# Side-chain choices in a minibinder for an AraC-type domain

The binder covered a β-sheet surface mixing hydrophobic and charged side chains, along with an adjoining arginine-rich stretch, on an AraC-type arabinose-binding/dimerisation domain-containing protein. Nothing was measured: all structures and binding effects were computational predictions.

Target sequence: MTADGDDATEHDGDLPLPRTLCDTAALAAIEDAPAGALWRLAEPGRQLDANVVRLPPGRRVDTHREPDLDVLLLVLAGEGSLTAPDGTQSLRAGTLIWLPHGSTRSLAAGDEGLTYLTAHRRRPGLRITSPGAASPSDGPSRQR

Starting binder: MSKNKNYTATYKFSELLSDYVITVYLDGKPVKYYSTDSEKDKKPGIIIHEDEDGIDSSVKLRK

Folding the sequences together gives this model.
């Protein structure tokens, strides 16, 4: 074992550390939350993406086909239904759903709404640039 | 001949994920999928160029 002298770990502020991300029970308990993401995984360098999404009562996700991502969907709270070409199934807290790439599906939130966690592979990011001389800047200088 | 290739892209909101997906098409067929990490990246203006080494440099979104 090497003695720890002047060659101890030289890592700076980018050391990857385990950490708590959120309390999903608290997120699911937010009253009157609008449709959309209550939380997103935003860790730099992540290989996965994840979202906690709220559908208010009666809200639907229209029928769509996902050609690229396998998605795990875990229902955190509420009720609803998942519809695929082979039928419709009930969703309730604790239901874990496999949504393979290529599948066609829709969701419907029940009378209490539906809150769920998705996890999937992180797609490569694409930087959107304006045509012209604007260079990538870290500031908020790009307004329009 | 690779000179006839046409890149286009769409910028679409995924309600399931509550996030945006960029789909790149070549000659009308989807070839790559991207996402954005911030709301600043949700605007159009990306141009895709196919180069000799297959490196994607940018995508122009059409609305």
């Amino acid at each position: 074992m090497t003695a720890d002298g002047d060659d101890a770990t030289e890592h700076d502020g980018d050391l990857p550390l385990p950490r708590t991300l959120c309390d999903t029970a608290a997120l699911a308990a937010i009253e009157d939350a609008p449709a959309g993401a209550l939380w997103r995984l935003a860790e730099p360098g992540r290989q996965l993406d994840a979202n906690v999404v709220r559908l208010p009562p009666g809200r639907r996700v229209d029928t769509h086909r996902e050609p690229d991502l396998d998605v795990l969907l875990l229902v955190l709270a509420g009720e609803g239904s998942l519809t695929a070409p082979d039928g419709t199934q009930s969703l309730r807290a604790g239901t874990l759903i496999w949504l393979p790439h290529g599948s066609t599906r829709s969701l419907a939130a029940g009378d209490e709404g539906l809150t769920y966690l998705t996890a999937h592979r992180r797609r490569p990011g694409l930087r959107i640039t304006s045509p012209g001389a604007a260079s990538p800047s870290d500031g908020p200088s790009r307004q329009r | 001949m690779s000179k006839n290739k046409n890149y286009t892209a769409t910028y679409k909101f995924s309600e399931l994920l509550s996030d945006y997906v960029i789909t790149v098409y070549l000659d009308g067929k989807p070839v790559k999928y991207y996402s954005t990490d911030s709301e600043k990246d949700k605007k159009p203006g990306i141009i895709i160029h196919e180069d000799e080494d297959g490196i994607d440099s940018s995508v122009k979104l059409r609305k």

Each variant was made from, and compared with, the best binder so far, called the parent.

## Variant 1

Aspartate 19 to serine with isoleucine 22 to serine was predicted to be affinity-reducing. Asp19 had formed a salt bridge with target Arg40, and Ile22 had rested against target Leu126. The variant could not be placed reliably, but serine probably offered too little charge or bulk to replace them.

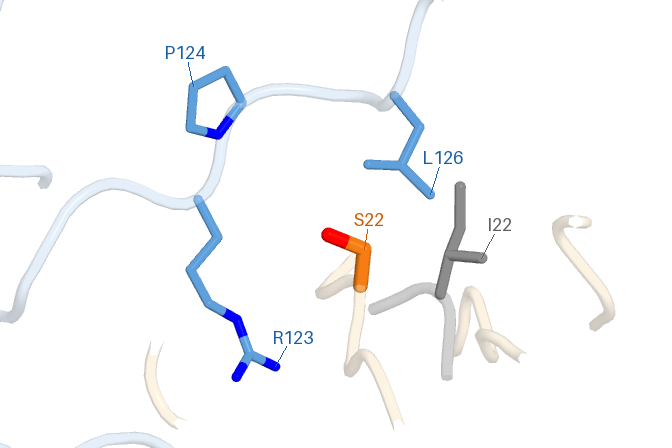
Isoleucine 22 to serine (old side chain gray, new orange), with target Arg123, Pro124 and Leu126 in blue. Dashes in these pictures mark polar contacts in a single prediction; only those that persist from model to model count as bonds in the text.

## Variant 2

The pair valine 21 to lysine and tyrosine 33 to arginine greatly underperformed the parent in prediction. Val21 had touched target Arg123, and Tyr33 target Pro67 and Asp68. Positive charge near Arg123 may have been unfavorable, though no dependable complex emerged.

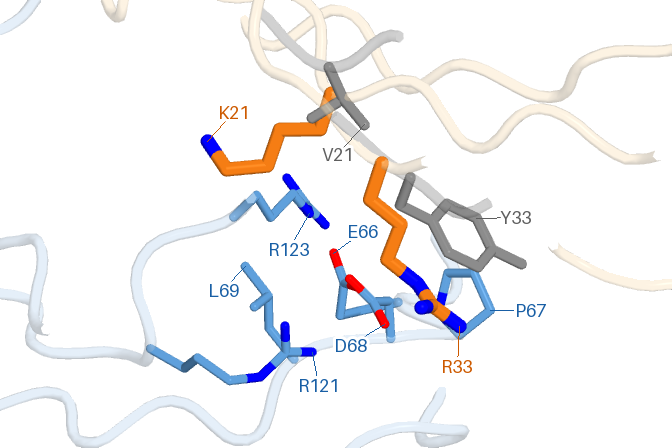
Valine 21 to lysine and tyrosine 33 to arginine, overlaid on the parent's pose near target Pro67, Asp68 and Arg123.

## Variant 3

The form with leucine 16 to glutamate and tyrosine 33 to arginine was modelled on a par with the parent, which was retained. Position 16 traded packing against target Leu107 and Tyr116 for a hydrogen bond to target His64 and a salt bridge with target Arg105. Arg33 paired with target Asp68. Two neutral changes and two opposing ones would look alike here.

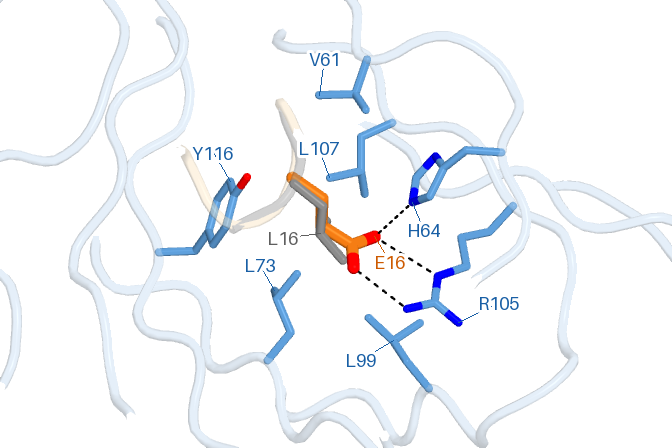
Leucine 16 to glutamate among target His64, Arg105, Leu107 and Tyr116.

## Variant 4

For lysine 32 to alanine with glycine 45 to asparagine, predicted binding was lower. Neither original residue had consistently touched the target, and the variant's placement was uncertain, so contacts did not explain the loss.

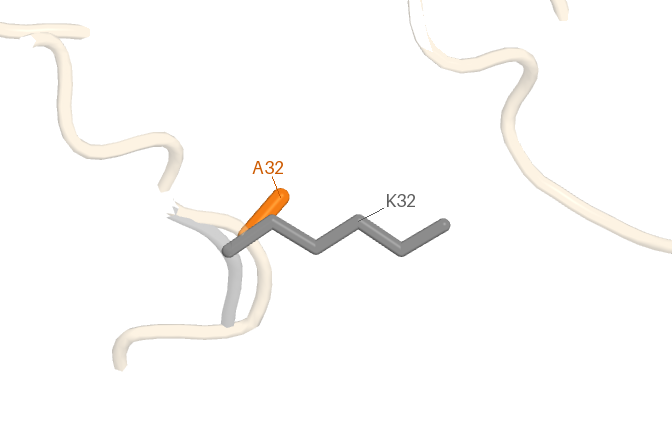
Lysine 32 to alanine on the parent's pose, with no target residue close enough to draw.

## Variant 5

Leucine 17 to glycine with serine 35 to tyrosine was computed to be affinity-reducing. Leu17 had nestled against target Val71, Thr118 and His120, while Ser35 had shared backbone hydrogen bonds with target Pro124 and Leu126. No clear binding mode emerged; glycine presumably left a cavity, and tyrosine may have crowded the backbone pairing.

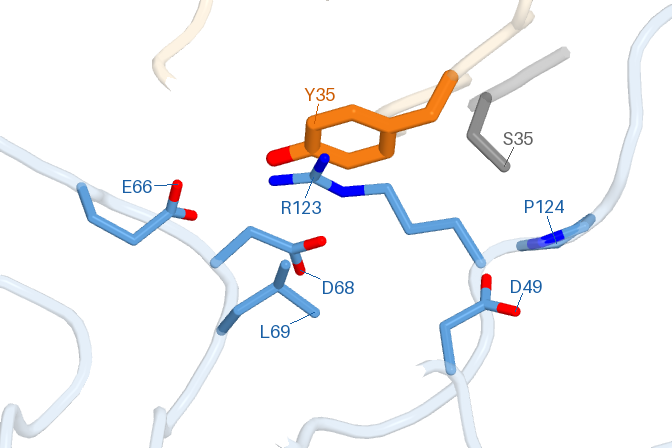
Serine 35 to tyrosine, overlaid on the parent's pose near target Asp49, Arg123 and Pro124.

## Variant 6

The pair valine 21 to tryptophan and leucine 61 to isoleucine roughly matched the parent in prediction and was not kept. Trp21 leaned on target Arg123 as valine had, and position 61 lost only a glancing contact with target Ile128. The larger ring apparently added little.

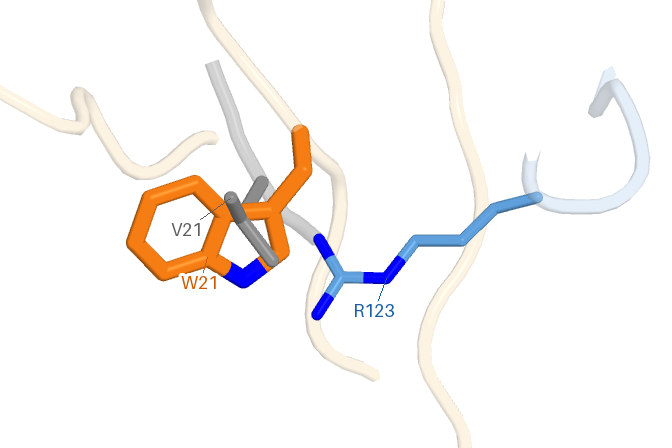
Valine 21 to tryptophan beside target Arg123.

## Variant 7

The form with tyrosine 34 to tryptophan and serine 35 to glutamate was predicted to perform worse than the parent. Both original residues had engaged target Pro124 and Leu126, through packing and backbone bonds respectively. Larger side chains may have disturbed this close fit, although the new geometry was unresolved.

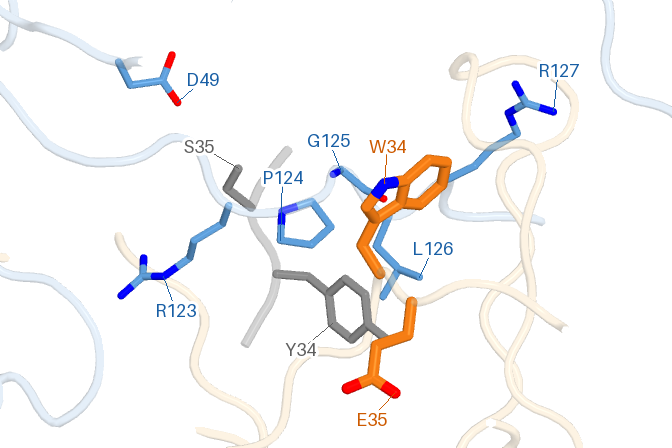
Tyrosine 34 to tryptophan and serine 35 to glutamate on the parent's pose, near target Arg123, Pro124 and Leu126.

## Variant 8

For leucine 16 to histidine with tyrosine 33 to lysine, computed binding was lower. No trustworthy arrangement resulted. The more polar replacements plausibly weakened the packing of position 16 against target Leu107 and Tyr116, and of position 33 against target Pro67.

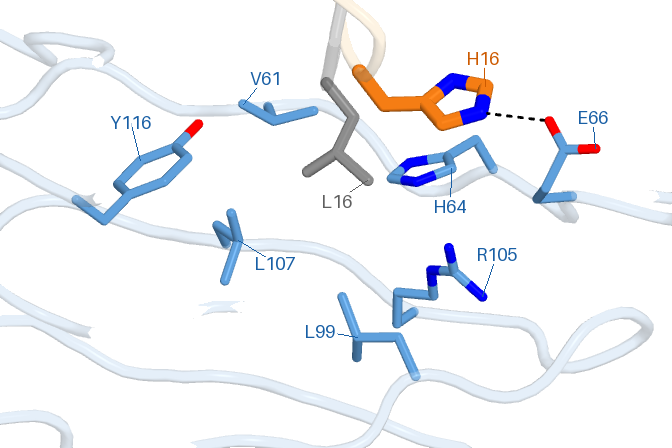
Leucine 16 to histidine near target His64, Arg105, Leu107 and Tyr116.

## Variant 9

Leucine 16 to glutamate with lysine 42 to leucine was predicted to be strongly affinity-enhancing, and this variant became the parent. Glu16 again engaged target His64 and Arg105, keeping the backbone bond to target Tyr116. Position 42 lost a faint contact with target Ile128. The binder shifted, its Ser35 gaining a hydrogen bond to target Arg123 and its Asp19 leaving target Arg40.

Charge pairing at position 16 was a plausible contributor, but the same glutamate gave no net gain in variant 3, so neither substitution could take sole credit.

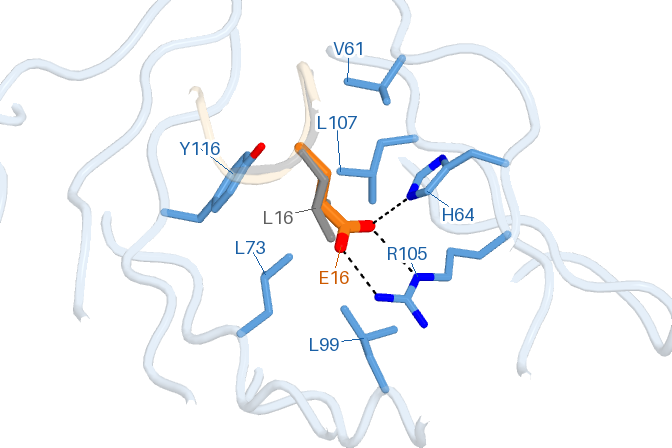
Leucine 16 to glutamate beside target Val61, His64, Arg105 and Tyr116.

## Variant 10

The pair glutamate 15 to leucine and histidine 49 to tyrosine outperformed the parent in prediction and was carried forward. Glu15 had touched only target Val61, whereas Leu15 also reached target Ala35, Leu55 and Arg59, a mostly nonpolar patch likely to suit leucine. Position 49 moved from target Arg127 to Pro140 and may also have contributed.

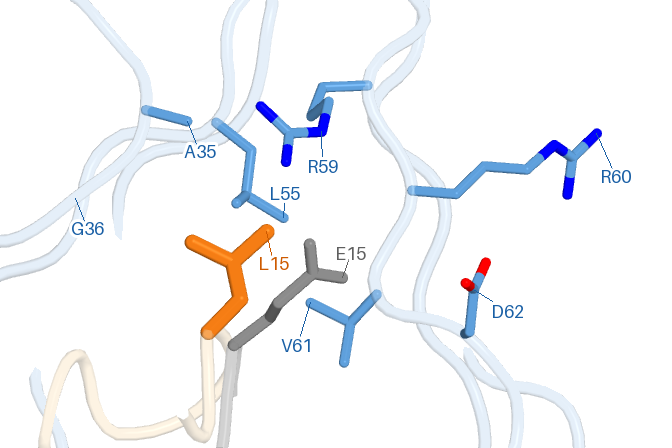
Glutamate 15 to leucine among target Ala35, Leu55, Arg59 and Val61.

## Variant 11

The form with glutamate 16 to arginine and aspartate 51 to glutamate was modelled as far worse than the parent. Glu16 and Asp51 had formed salt bridges with target Arg105 and Arg142, respectively. Without a reliable structure, the charge reversal seemed a likelier cause than the longer acid.

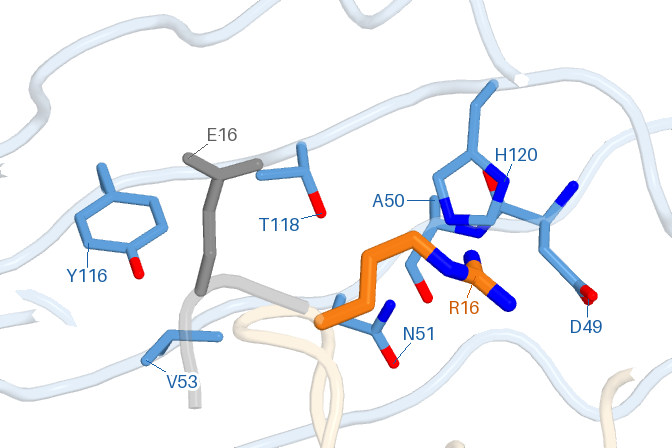
Glutamate 16 to arginine, overlaid on the parent's pose near target Asn51, Tyr116 and Thr118.

## Variant 12

For serine 18 to threonine with tyrosine 33 to valine, expected binding was much lower. Thr18 gained contacts with target Asn51 and Val53 but lost serine's hydrogen bond to the backbone of target Ala37. Val33 touched target Arg123 instead of Pro67 and Asp68. Either loss could have outweighed the gains.

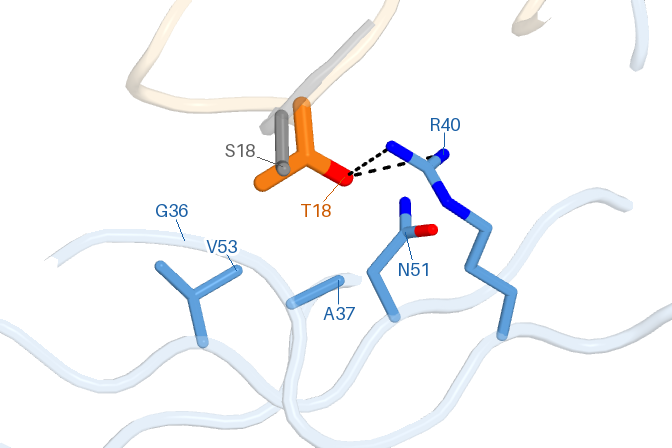
Serine 18 to threonine among target Ala37, Arg40, Asn51 and Val53.

## Variant 13

Tyrosine 34 to glutamine with serine 57 to isoleucine was predicted to be sharply affinity-reducing. Tyr34 had lain against target Pro124 and Leu126, while Ser57 had merely brushed target Ser141 and Arg142. Losing the ring was the likelier problem, though the variant's position remained uncertain.

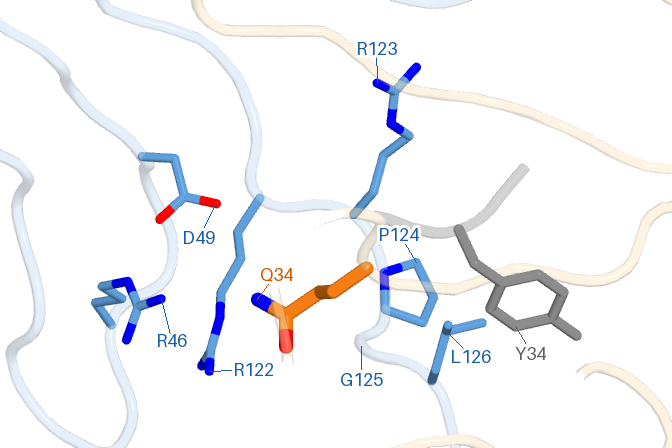
Tyrosine 34 to glutamine on the parent's pose, near target Pro124, Gly125 and Leu126.

## Variant 14

The pair serine 35 to aspartate and proline 44 to serine outperformed the parent in prediction and replaced it. Asp35 exchanged serine's hydrogen bonds for a salt bridge with target Arg123, despite the nearby like charge of target Asp49. Position 44 left target Ile128 and only grazed Thr129 and Pro131. As the binder shifted, its Asp19 regained target Arg40 and its Ile46 paired backbones with target Thr129. The gain could have come from either substitution.

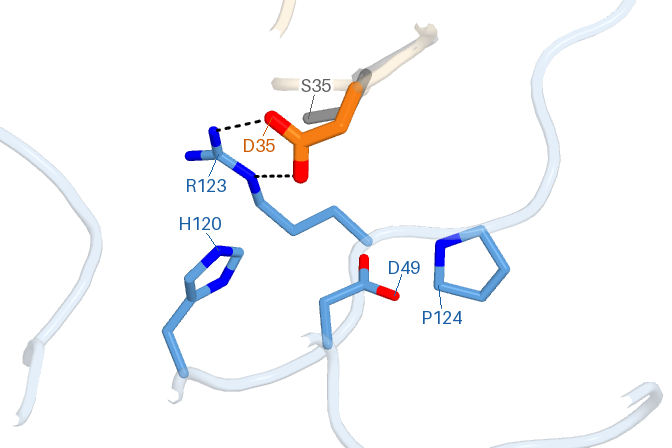
Serine 35 to aspartate near target Asp49, Arg123 and Pro124.

## Variant 15

The form with tyrosine 33 to phenylalanine and tyrosine 34 to asparagine was predicted to perform far worse than the parent. Tyr33 had contacted target Pro67, Asp68 and Arg123, and Tyr34 had covered target Pro124 to Leu126. No convincing complex emerged, but as in variant 13, removing the ring at position 34 was a plausible cause.

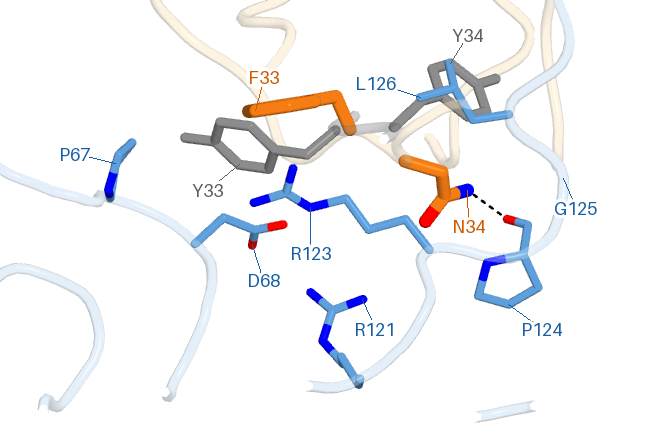
Tyrosine 33 to phenylalanine and tyrosine 34 to asparagine near target Pro67, Asp68, Pro124 and Leu126.

## Variant 16

For leucine 15 to phenylalanine with isoleucine 47 to proline, modelled binding was much lower. Phe15 kept leucine's partners, but the binder shifted and its Leu17 lost target Val71 and Thr118. Pro47 gave up packing against target Ile128 and, lacking an amide hydrogen, may have distorted its strand.

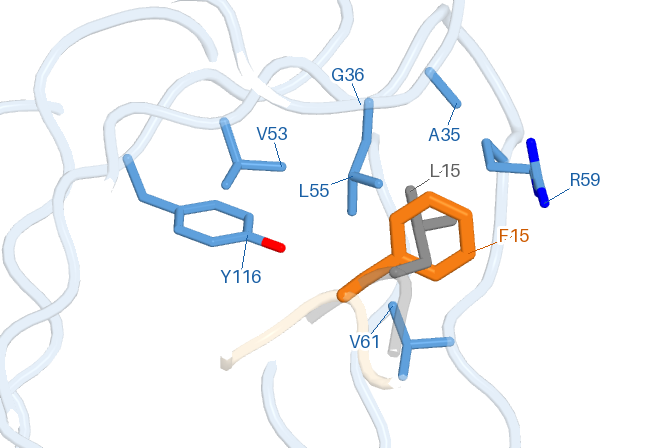
Leucine 15 to phenylalanine among target Ala35, Leu55, Val61 and Tyr116.

## Variant 17

Leucine 17 to lysine with isoleucine 48 to phenylalanine was computed to be affinity-reducing. Lys17 lost target Val71 and Thr118 and brought positive charge near target Arg123. Phe48 kept its contacts with target Arg127 and added target Thr129, apparently too little to compensate.

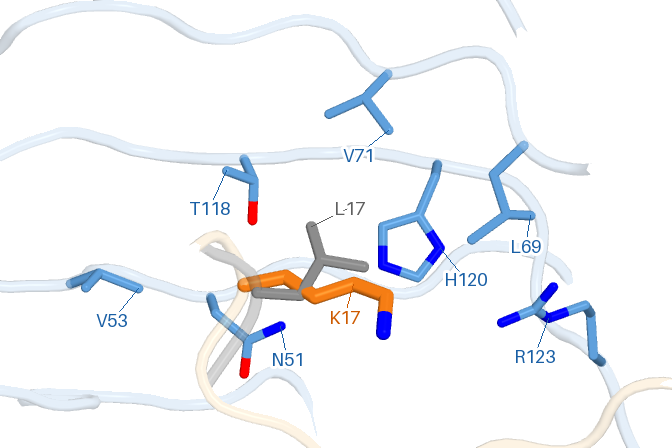
Leucine 17 to lysine near target Val71, Thr118, His120 and Arg123.

## What the predictions favor

Variant 14 was the best design, predicted to bind far better than the start, with a confidently modelled interface. It carried the substitutions of variants 9, 10 and 14.

Final binder: MSKNKNYTATYKFSLELSDYVITVYLDGKPVKYYDTDSEKDLKSGIIIYEDEDGIDSSVKLRK

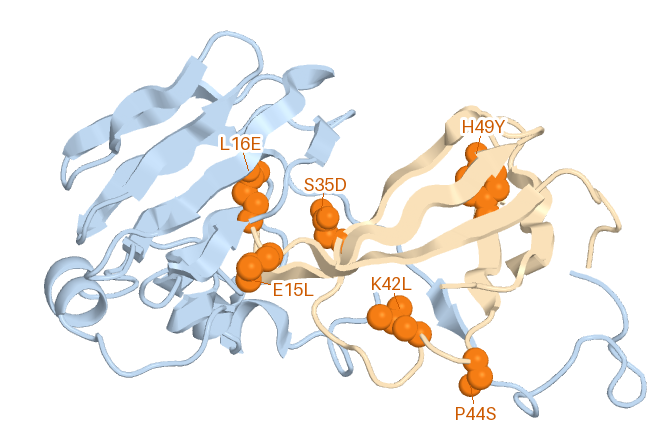
The final complex, with the target pale blue, the binder pale orange and side chains that differ from the start as orange spheres.

Because substitutions came in pairs, preferences at single positions are inferences. The predictions favor leucines at binder positions 15 and 17 for nonpolar packing, glutamate at 16 facing target His64 and Arg105, and a small, hydrogen-bonding serine at 18. They also favor tyrosines at 33 and 34 against target prolines, aspartates at 19 and 35 beside target arginines, and an intact strand at 46 to 48 pairing with the target backbone.

They disfavor positive charge at binder positions 16 and 17, loss of the side chain at 17, small or polar replacements for the ring at 34, and proline within the pairing strand.